# Substitutions in an antibody Fv against MntR

The target is the bacterial transcriptional regulator MntR.

Target sequence, whose residues appear below without a prefix: MNLSKSFEDYLETIYLIKKLNGVVRVKNVAKDLDVSMPSVTGAVKKLAGIDLVIYEKYGLIKLTKKGEKLAKEVYKKHEALFVFLTKFLGVTKEVALKEACAIEHDISDSTLKKLKKFIARR

Starting Fv, with heavy (H:) and light (L:) chains each numbered sequentially: VH: QVQLVQSGAEVKKPGESLKISCKGSGYTFTSYAIGWVRQKPGKGLEWVGIIYPKDSKARYSPSFQGLVTFSADKSSSTAYLQWSSLQASDTAIYYCARIGSDTATRWLDVWGQGTTVTVSS VL: QSVLTQPPSASGTPGQRVTISCSGGSSDNPYLLVNWYQQLPATAPKLLIYNNNKRPSGVSDRFSGSKSGTSASLAISGLQSVDEADYFCAAEFHKLQAFLFGGGTKLTVL

Folding the sequences together gives this model.
Amino acid sequence: MNLSKSFEDYLETIYLIKKLNGVVRVKNVAKDLDVSMPSVTGAVKKLAGIDLVIYEKYGLIKLTKKGEKLAKEVYKKHEALFVFLTKFLGVTKEVALKEACAIEHDISDSTLKKLKKFIARR
Amino acid sequence: QVQLVQSGAEVKKPGESLKISCKGSGYTFTSYAIGWVRQKPGKGLEWVGIIYPKDSKARYSPSFQGLVTFSADKSSSTAYLQWSSLQASDTAIYYCARIGSDTATRWLDVWGQGTTVTVSS
Amino acid sequence: QSVLTQPPSASGTPGQRVTISCSGGSSDNPYLLVNWYQQLPATAPKLLIYNNNKRPSGVSDRFSGSKSGTSASLAISGLQSVDEADYFCAAEFHKLQAFLFGGGTKLTVL
Repeated sequence: MNLSKSFEDYLETIYLIKKLNGVVRVKNVAKDLDVSMPSVTGAVKKLAGIDLVIYEKYGLIKLTKKGEKLAKEVYKKHEALFVFLTKFLGVTKEVALKEACAIEHDISDSTLKKLKKFIARR
Repeated sequence: QVQLVQSGAEVKKPGESLKISCKGSGYTFTSYAIGWVRQKPGKGLEWVGIIYPKDSKARYSPSFQGLVTFSADKSSSTAYLQWSSLQASDTAIYYCARIGSDTATRWLDVWGQGTTVTVSS
Repeated sequence: QSVLTQPPSASGTPGQRVTISCSGGSSDNPYLLVNWYQQLPATAPKLLIYNNNKRPSGVSDRFSGSKSGTSASLAISGLQSVDEADYFCAAEFHKLQAFLFGGGTKLTVL
């Protein structure tokens, strides 16, 4: 499934907040992404329309099994890139966070696999 | 000797405000972030959030967003945790901790002794 | 509840080796580094192990950490009564700039 960069960011953020807190609300996502609550609601409704999330009363957001799988895939790309940039290239955590967030949407699975093999040899 | 010394225990009523402190010594205060950790009676450790004293930027755990405010005073090497309106569920010990790091990872290397906050009618 | 899963309790007798597990946090991130904190009764937590297996100065070499795949472990060799404490694993989710704690393991020395 091909998602826009914006929808991948929403999905990944929902996943990470769920891992940290167990409960995900529109206000939590809005704060983390620095966007308005109406923007989050709009994105969440579209993601619900393609069976990636469930939008419930009181601003509650849940992941479907499909949504969680896709969010986890984006998160794995982020983490591999972050480790490469910080541990192997010596990029500062602030810069690495920003650049990993940008690159994770554009890196192919085949390139990521080669990157993971490079990291594993170390 | 690197130390974090926290303000004393507080007994409050619901709805009251509170500001507790965490003073760092023995290191360059602005070079390390400060984390806040809550521990309710008989429970485990909960992440409250992080403040960067250099620029006072803060990130809050989702369950604390809008409930607490962090601040820091570089001139006194002191970080603060603040509530505008306490609830009984805020009863806990609150720890500050200095965040150590290397190139890739971070950990809580020095902890304050904790500030016990009791909120009851 | 906690993404990092620890047994709620562990026990041993003086001189034994005890292992406390921490799992679930690295199923989607094999690079996640685990830290361990010791909380003696009525005291603040203390850093025991960082980056899976590193000891800060002042921590006894009776404490060791390891990580294999998705599971991390804290081992305490030569168990002593003073090791009776709560032990927490933790990891940072750097994208959220947040620490995640395990539920803690209460270690009893019999």

All structures and binding effects here are computed predictions, not measurements.

## L:Ser27Trp

Problem: Should L:Ser27Trp bind worse than the reference, our best design so far and for now the starting Fv?

Solution: No, it is predicted to bind about the same. In CDR-L1, serine makes no lasting contact, whereas tryptophan rests against target Lys19, and L:Phe93 also reaches Leu20. The extra packing brings no clear benefit, so serine stays.

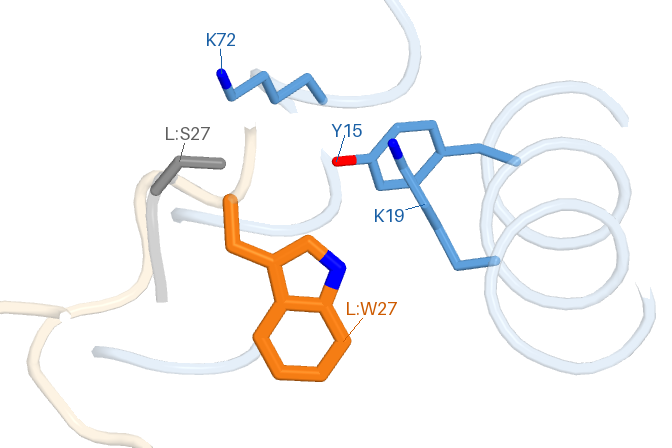
L:Ser27Trp near target Tyr15, Lys19 and Lys72, with the old side chain gray, the new one orange and target residues blue. Each close-up shows one of several predicted models, with close polar atoms joined by dashes; the text counts only contacts that most of the models share.

## H:Ser101Tyr/H:Arg106Ala/L:His94Leu/L:Leu96Phe

Problem: Is this set favourable or unfavourable for binding?

Solution: Strongly unfavourable, by prediction. In the reference, L:His94 of CDR-L3 hydrogen-bonds to His78 and Glu79 and lies against Phe82, while L:Leu96 covers Leu16 and Leu20. In CDR-H3, H:Arg106 leans on Lys93 and H:Ser101 grazes it. Leucine cannot supply histidine's side-chain hydrogen bonds, which may matter, but the variant has no reliable docked structure from which to assign blame.

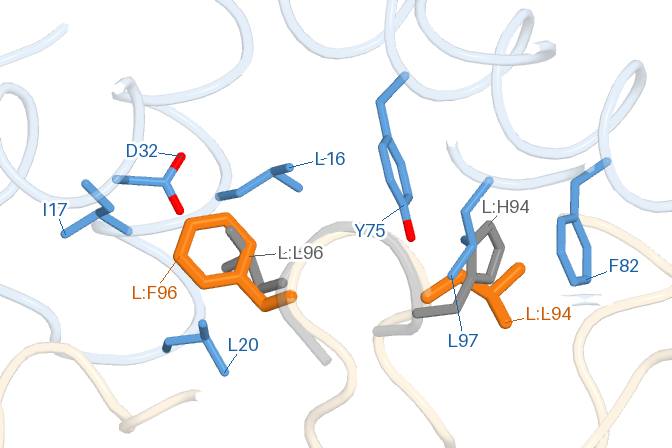
L:His94Leu and L:Leu96Phe among target Leu16, Leu20, Phe82 and neighbours.

## L:Tyr31Asp/L:Leu33Tyr/L:Phe93Gly

Problem: Up, down or flat: where does this set take binding?

Solution: Far down in the prediction, with no dependable placement on the target. L:Tyr31 normally spreads its ring over Glu79, Ala80, Val83 and Ile119. Aspartate would put a small charged group on that largely nonpolar patch, beside another acid. Glycine also removes the L:Phe93 ring from Lys19, while L:Leu33 has no steady contact to lose.

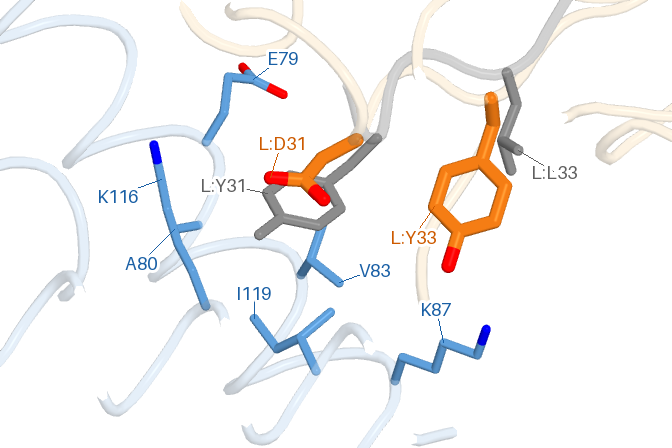
L:Tyr31Asp and L:Leu33Tyr near target Glu79, Ala80, Val83, Lys87 and Ile119.

## H:Ala104Trp/L:Tyr31Met/L:His94Val

Problem: Would you expect this variant to bind worse than the reference?

Solution: Yes, the prediction is much worse, and the binding mode is uncertain. H:Ala104 only skims Phe82, Thr86, Lys87 and Lys93, and tryptophan needs far more room. Methionine is hydrophobic but lacks the flat face of L:Tyr31, and valine gives up the polar ring of L:His94. Any of these could contribute.

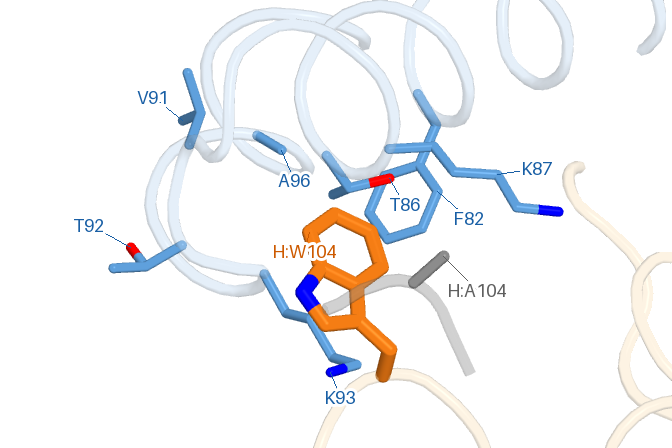
H:Ala104Trp, overlaid on the earlier design's pose, near target Phe82, Thr86, Lys87 and Lys93.

## H:Tyr32Phe/H:Thr105Ser/L:Asn29Asp

Problem: Do these substitutions favour or disfavour binding?

Solution: Neither; they look neutral in the model. H:32 stays clear of the target, and H:105 just brushes Lys93 either way. L:Asn29 packs against Tyr75 and hydrogen-bonds to Glu79; aspartate keeps only packing with Glu79 and brings like charges together. New contacts of H:Thr103 with Thr86 and L:Leu96 with Ile17 may compensate. The reference is unchanged.

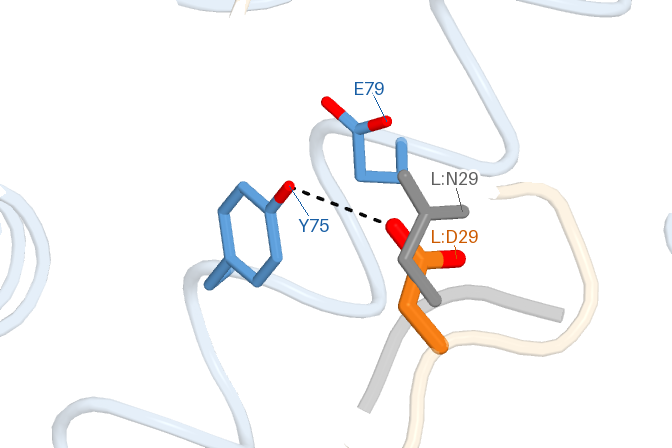
L:Asn29Asp beside target Tyr75 and Glu79.

## H:Thr105Ser/L:Asn29Asp/L:Lys95Arg

Problem: Does binding go up, go down or stay flat with this combination?

Solution: Up, as predicted, and all three enter the reference. L:Lys95 forms salt bridges with Glu12 and Glu104. Arginine keeps the packing against Leu16 and His78, loses that against Glu12, Leu97 and Cys101, and turns its broad guanidinium group to bond with Thr13 and pair with Asp32. L:Asp28 also gains a salt bridge to Lys72.

The other two substitutions behave as in the previous, neutral step. That points toward arginine, although the absence of H:Tyr32Phe makes the comparison imperfect.

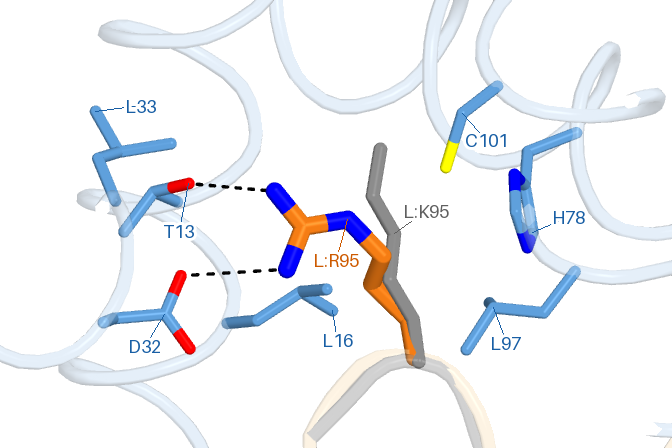
L:Lys95Arg among target Thr13, Leu16, Asp32, His78 and neighbours.

## L:Ser26Asn/L:Tyr31Asn/L:Arg95Gly/L:Phe99Tyr

Problem: If we are choosing designs to keep, should we expect this one to bind worse than the reference?

Solution: Yes, far worse by prediction, with no trustworthy pose. L:Ser26 and L:Phe99 make only glancing contacts, so the likelier causes lie elsewhere. Glycine erases the side chain that reaches Thr13 and Asp32, and asparagine cannot cover the patch under L:Tyr31. The step does not separate these effects.

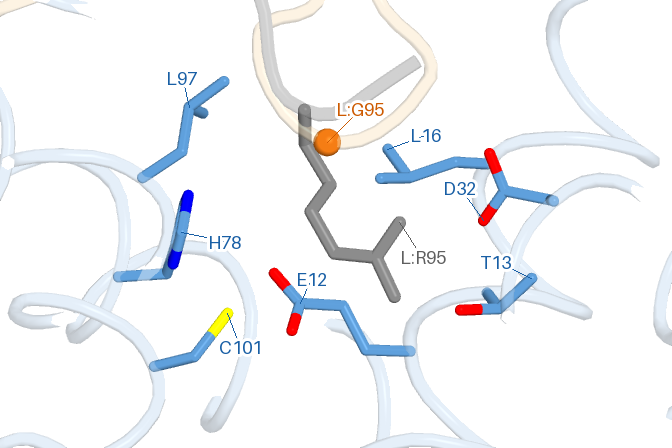
L:Arg95Gly near target Thr13, Leu16, Asp32 and His78.

## L:Pro30Glu

Problem: Is L:Pro30Glu favourable or unfavourable?

Solution: Favourable for predicted binding, and it joins the reference. Proline has no steady contact, whereas glutamate forms a salt bridge with Lys116. The rest of CDR-L1 adjusts: L:Ser27 hydrogen-bonds to Lys76, L:Asp28 trades Lys72 for packing and a hydrogen bond with Tyr15, and L:Asp29 leaves the like-charged Glu79. The gain belongs to this substitution, and may reflect both the new charge and a backbone freed from proline's constraint.

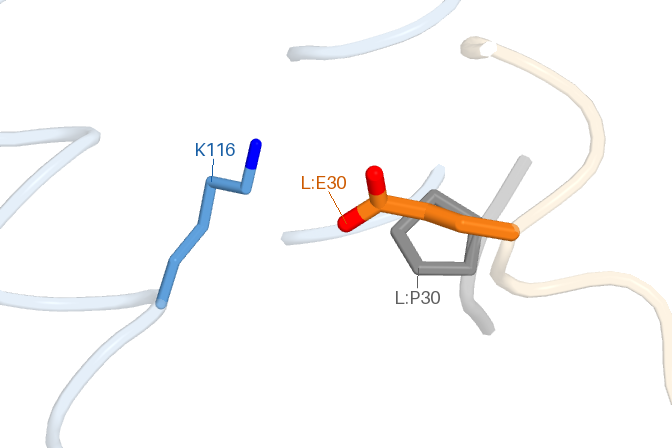
L:Pro30Glu with target Lys116.

## H:Thr103Glu/H:Ser105Glu/L:His94Ala/L:Leu96Phe

Problem: Up, down or flat for this set?

Solution: Sharply down, the model predicts. L:Ala94 keeps contact with Phe82 but loses His78 and the hydrogen bond to Glu79. H:Glu103 gives up threonine's packing on Thr86 and backbone bond to Lys93, and neither new glutamate pairs with that lysine. L:Phe96 retains leucine's contacts but also presses on Asp32, the partner of L:Arg95. The lost hydrogen bonds offer a plausible explanation.

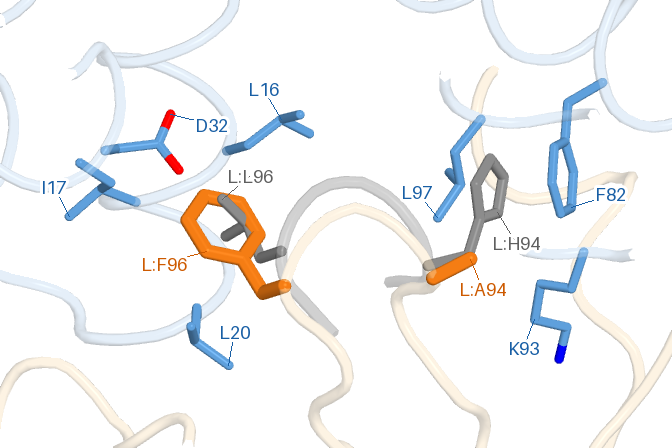
L:Leu96Phe and L:His94Ala near target Leu16, Ile17, Leu20, Asp32 and Phe82.

## H:Ser101Leu/H:Ser105His/L:His94Phe

Problem: Should this variant bind worse than the reference?

Solution: Yes, it is expected to bind much worse. L:Phe94 packs against His78, Glu79, Phe82 and Leu97, but cannot hydrogen-bond to Glu79. H:His105 settles on Phe82 and Val83, H:Leu101 makes no stable contact, and H:Asp102 and H:Thr103 lose their backbone bonds to Lys93. Here, added packing apparently fails to repay the lost polar contacts.

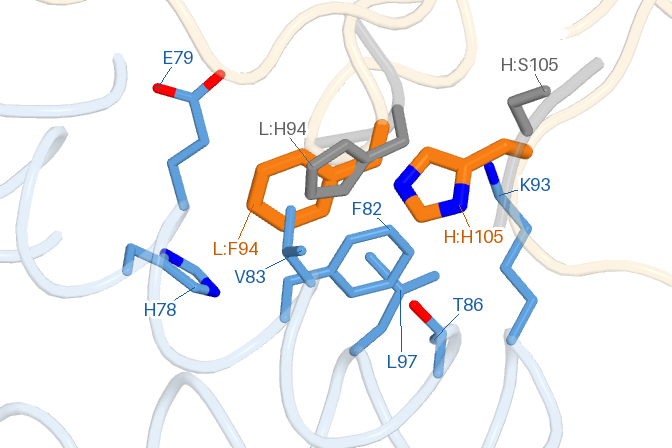
L:His94Phe and H:Ser105His near target His78, Glu79, Phe82 and Val83.

## H:Ala104Trp/H:Ser105Glu/L:Ser27Trp

Problem: Would you call this combination favourable or unfavourable?

Solution: Unfavourable in the prediction. H:Trp104 adds Thr86 to alanine's contact with Lys87, and H:Glu105 hardly meets Lys93. L:Trp27 loses serine's hydrogen bond to Lys76, while neighbouring L:Asp28 lets go of Tyr15 and Lys19. The same tryptophan was neutral in the first step, when serine had no bond to lose, so its cost may depend on the loop's arrangement.

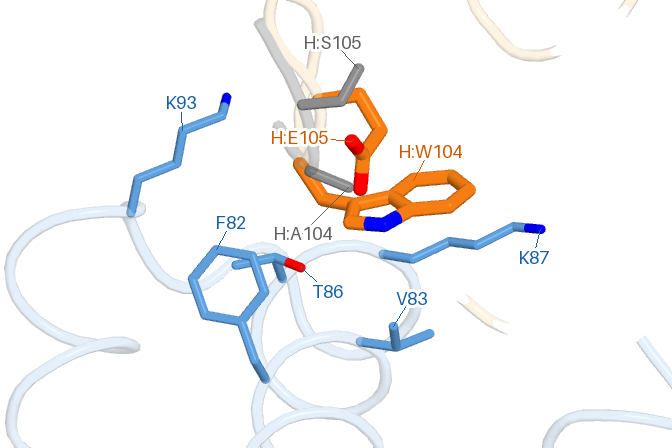
H:Ala104Trp and H:Ser105Glu near target Thr86, Lys87 and Lys93.

## H:Leu108Phe

Problem: Does H:Leu108Phe move binding up or down, or leave it flat?

Solution: Flat, according to the model. Neither side chain at this CDR-H3 position holds a contact with the target. L:Arg95 picks up Cys101 and a salt bridge to Glu12, but these indirect changes yield no clear advantage, and leucine stays.

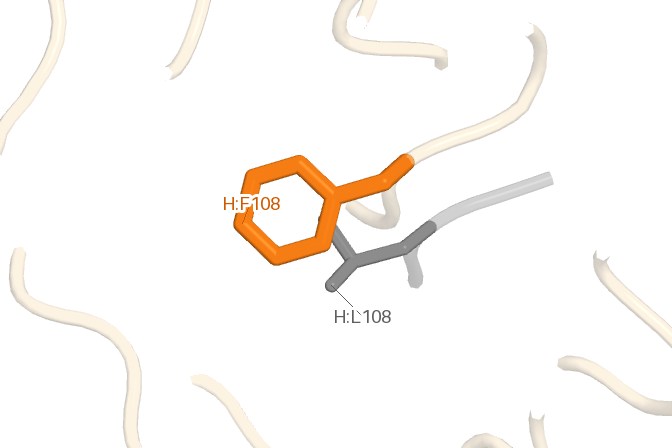
H:Leu108Phe, with no target residue close enough to draw.

## H:Arg106Glu/H:Trp107Tyr/L:Leu33Glu/L:Leu100Lys

Problem: Is this variant likely to bind worse than the reference?

Solution: No, it is predicted to bind better, and becomes the reference. H:Arg106 lies against the like-charged Lys93; glutamate keeps the packing and adds a salt bridge. L:Glu33 pairs with Lys87, where leucine made no steady contact. L:Lys100 packs on Leu20 and hydrogen-bonds to its backbone, whereas leucine only grazed Lys19. H:107 remains out of contact.

H:Asp102 and H:Thr103 release their backbone bonds to Lys93, and H:Thr103 bonds to Lys87 instead. Better charge matching is a reasonable inference, though no single substitution can claim the gain.

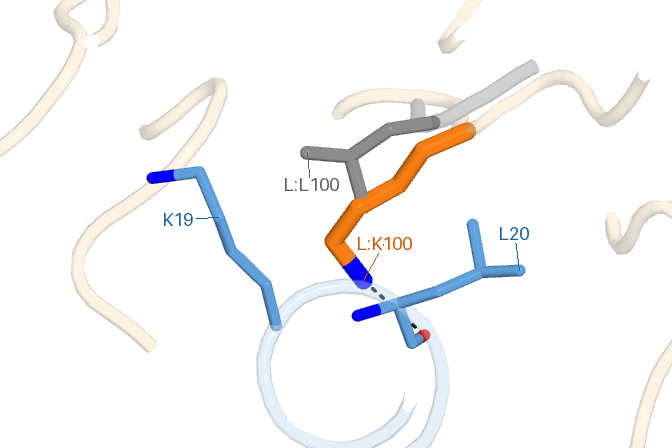
L:Leu100Lys beside target Lys19 and Leu20.

## L:Phe93Leu

Problem: Is L:Phe93Leu favourable or unfavourable for binding?

Solution: Neither; the predicted effect is neutral. Leucine preserves the packing against Lys19 and also touches Leu20. A sizeable hydrophobic side chain seems sufficient here, aromatic or not. Phenylalanine is retained.

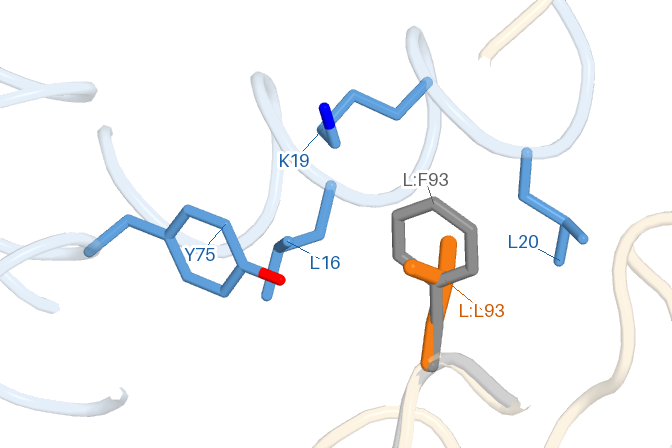
L:Phe93Leu near target Leu16, Lys19, Leu20 and Tyr75.

## H:Gly100Glu/L:Arg95Lys/L:Lys100Leu

Problem: Which way does this set send binding: up, down or flat?

Solution: Down, by prediction. L:Lys95 returns to Glu12 and Glu104, abandoning Thr13 and Asp32, and L:Leu100 loses the bond to the Leu20 backbone. H:Glu100, like glycine, makes no steady contact, but the hydrogen bonds from H:Thr103 and H:Ser105 to Lys87 disappear. This fits a preference for L:Arg95 and L:Lys100, although replacing a flexible glycine may also disturb CDR-H3.

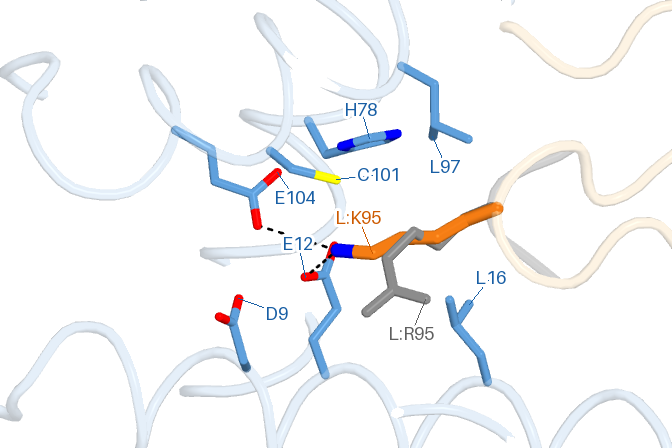
L:Arg95Lys near target Glu12, Leu16, His78 and Glu104.

## The final design

The best design carries H:Thr105Ser/H:Arg106Glu/H:Trp107Tyr and L:Asn29Asp/L:Pro30Glu/L:Leu33Glu/L:Lys95Arg/L:Leu100Lys. It is predicted to bind far better than the starting Fv, with a confidently modelled interface.

Final sequence: VH: QVQLVQSGAEVKKPGESLKISCKGSGYTFTSYAIGWVRQKPGKGLEWVGIIYPKDSKARYSPSFQGLVTFSADKSSSTAYLQWSSLQASDTAIYYCARIGSDTASEYLDVWGQGTTVTVSS VL: QSVLTQPPSASGTPGQRVTISCSGGSSDDEYLEVNWYQQLPATAPKLLIYNNNKRPSGVSDRFSGSKSGTSASLAISGLQSVDEADYFCAAEFHRLQAFKFGGGTKLTVL

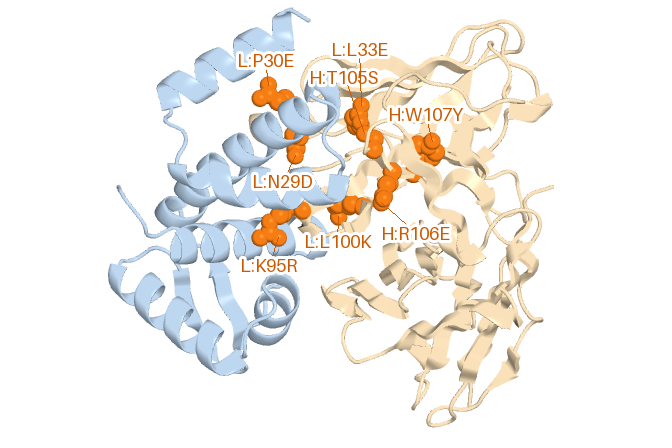
The whole final complex, with the target pale blue, the binder pale orange and side chains that differ from the start as orange spheres.

## What MntR wants from a binder

The predictions favour a light chain that fits closely against the target's helices. They favour the aromatic L:Tyr31 over Glu79, Ala80 and Val83, and the polar ring of L:His94, which bonds to Glu79 while packing against Phe82. Beside these, L:Arg95 reaches Thr13 and Asp32, L:Leu96 covers Leu16, Ile17 and Leu20, and L:Lys100 bonds to the Leu20 backbone. L:93 accepts either phenylalanine or leucine. From the heavy chain, H:Arg59 pairs with Asp32 and H:Pro62 packs near Leu20, though neither was varied.

Around this core, the predictions favour acids that reach target lysines: L:Glu30 for Lys116, L:Glu33 for Lys87 and H:Glu106 for Lys93. Only the first was tested alone. Placement seems to matter, since glutamates at H:103 and H:105 form no salt bridge and appear only in poorer variants.

The predictions argue against replacing L:Tyr31 or L:His94: every variant that does so fares far worse, although each also carries other substitutions. They likewise give no support to adding bulk at L:27, L:96, H:101, H:104 or H:105, or to trading hydrogen bonds for extra packing.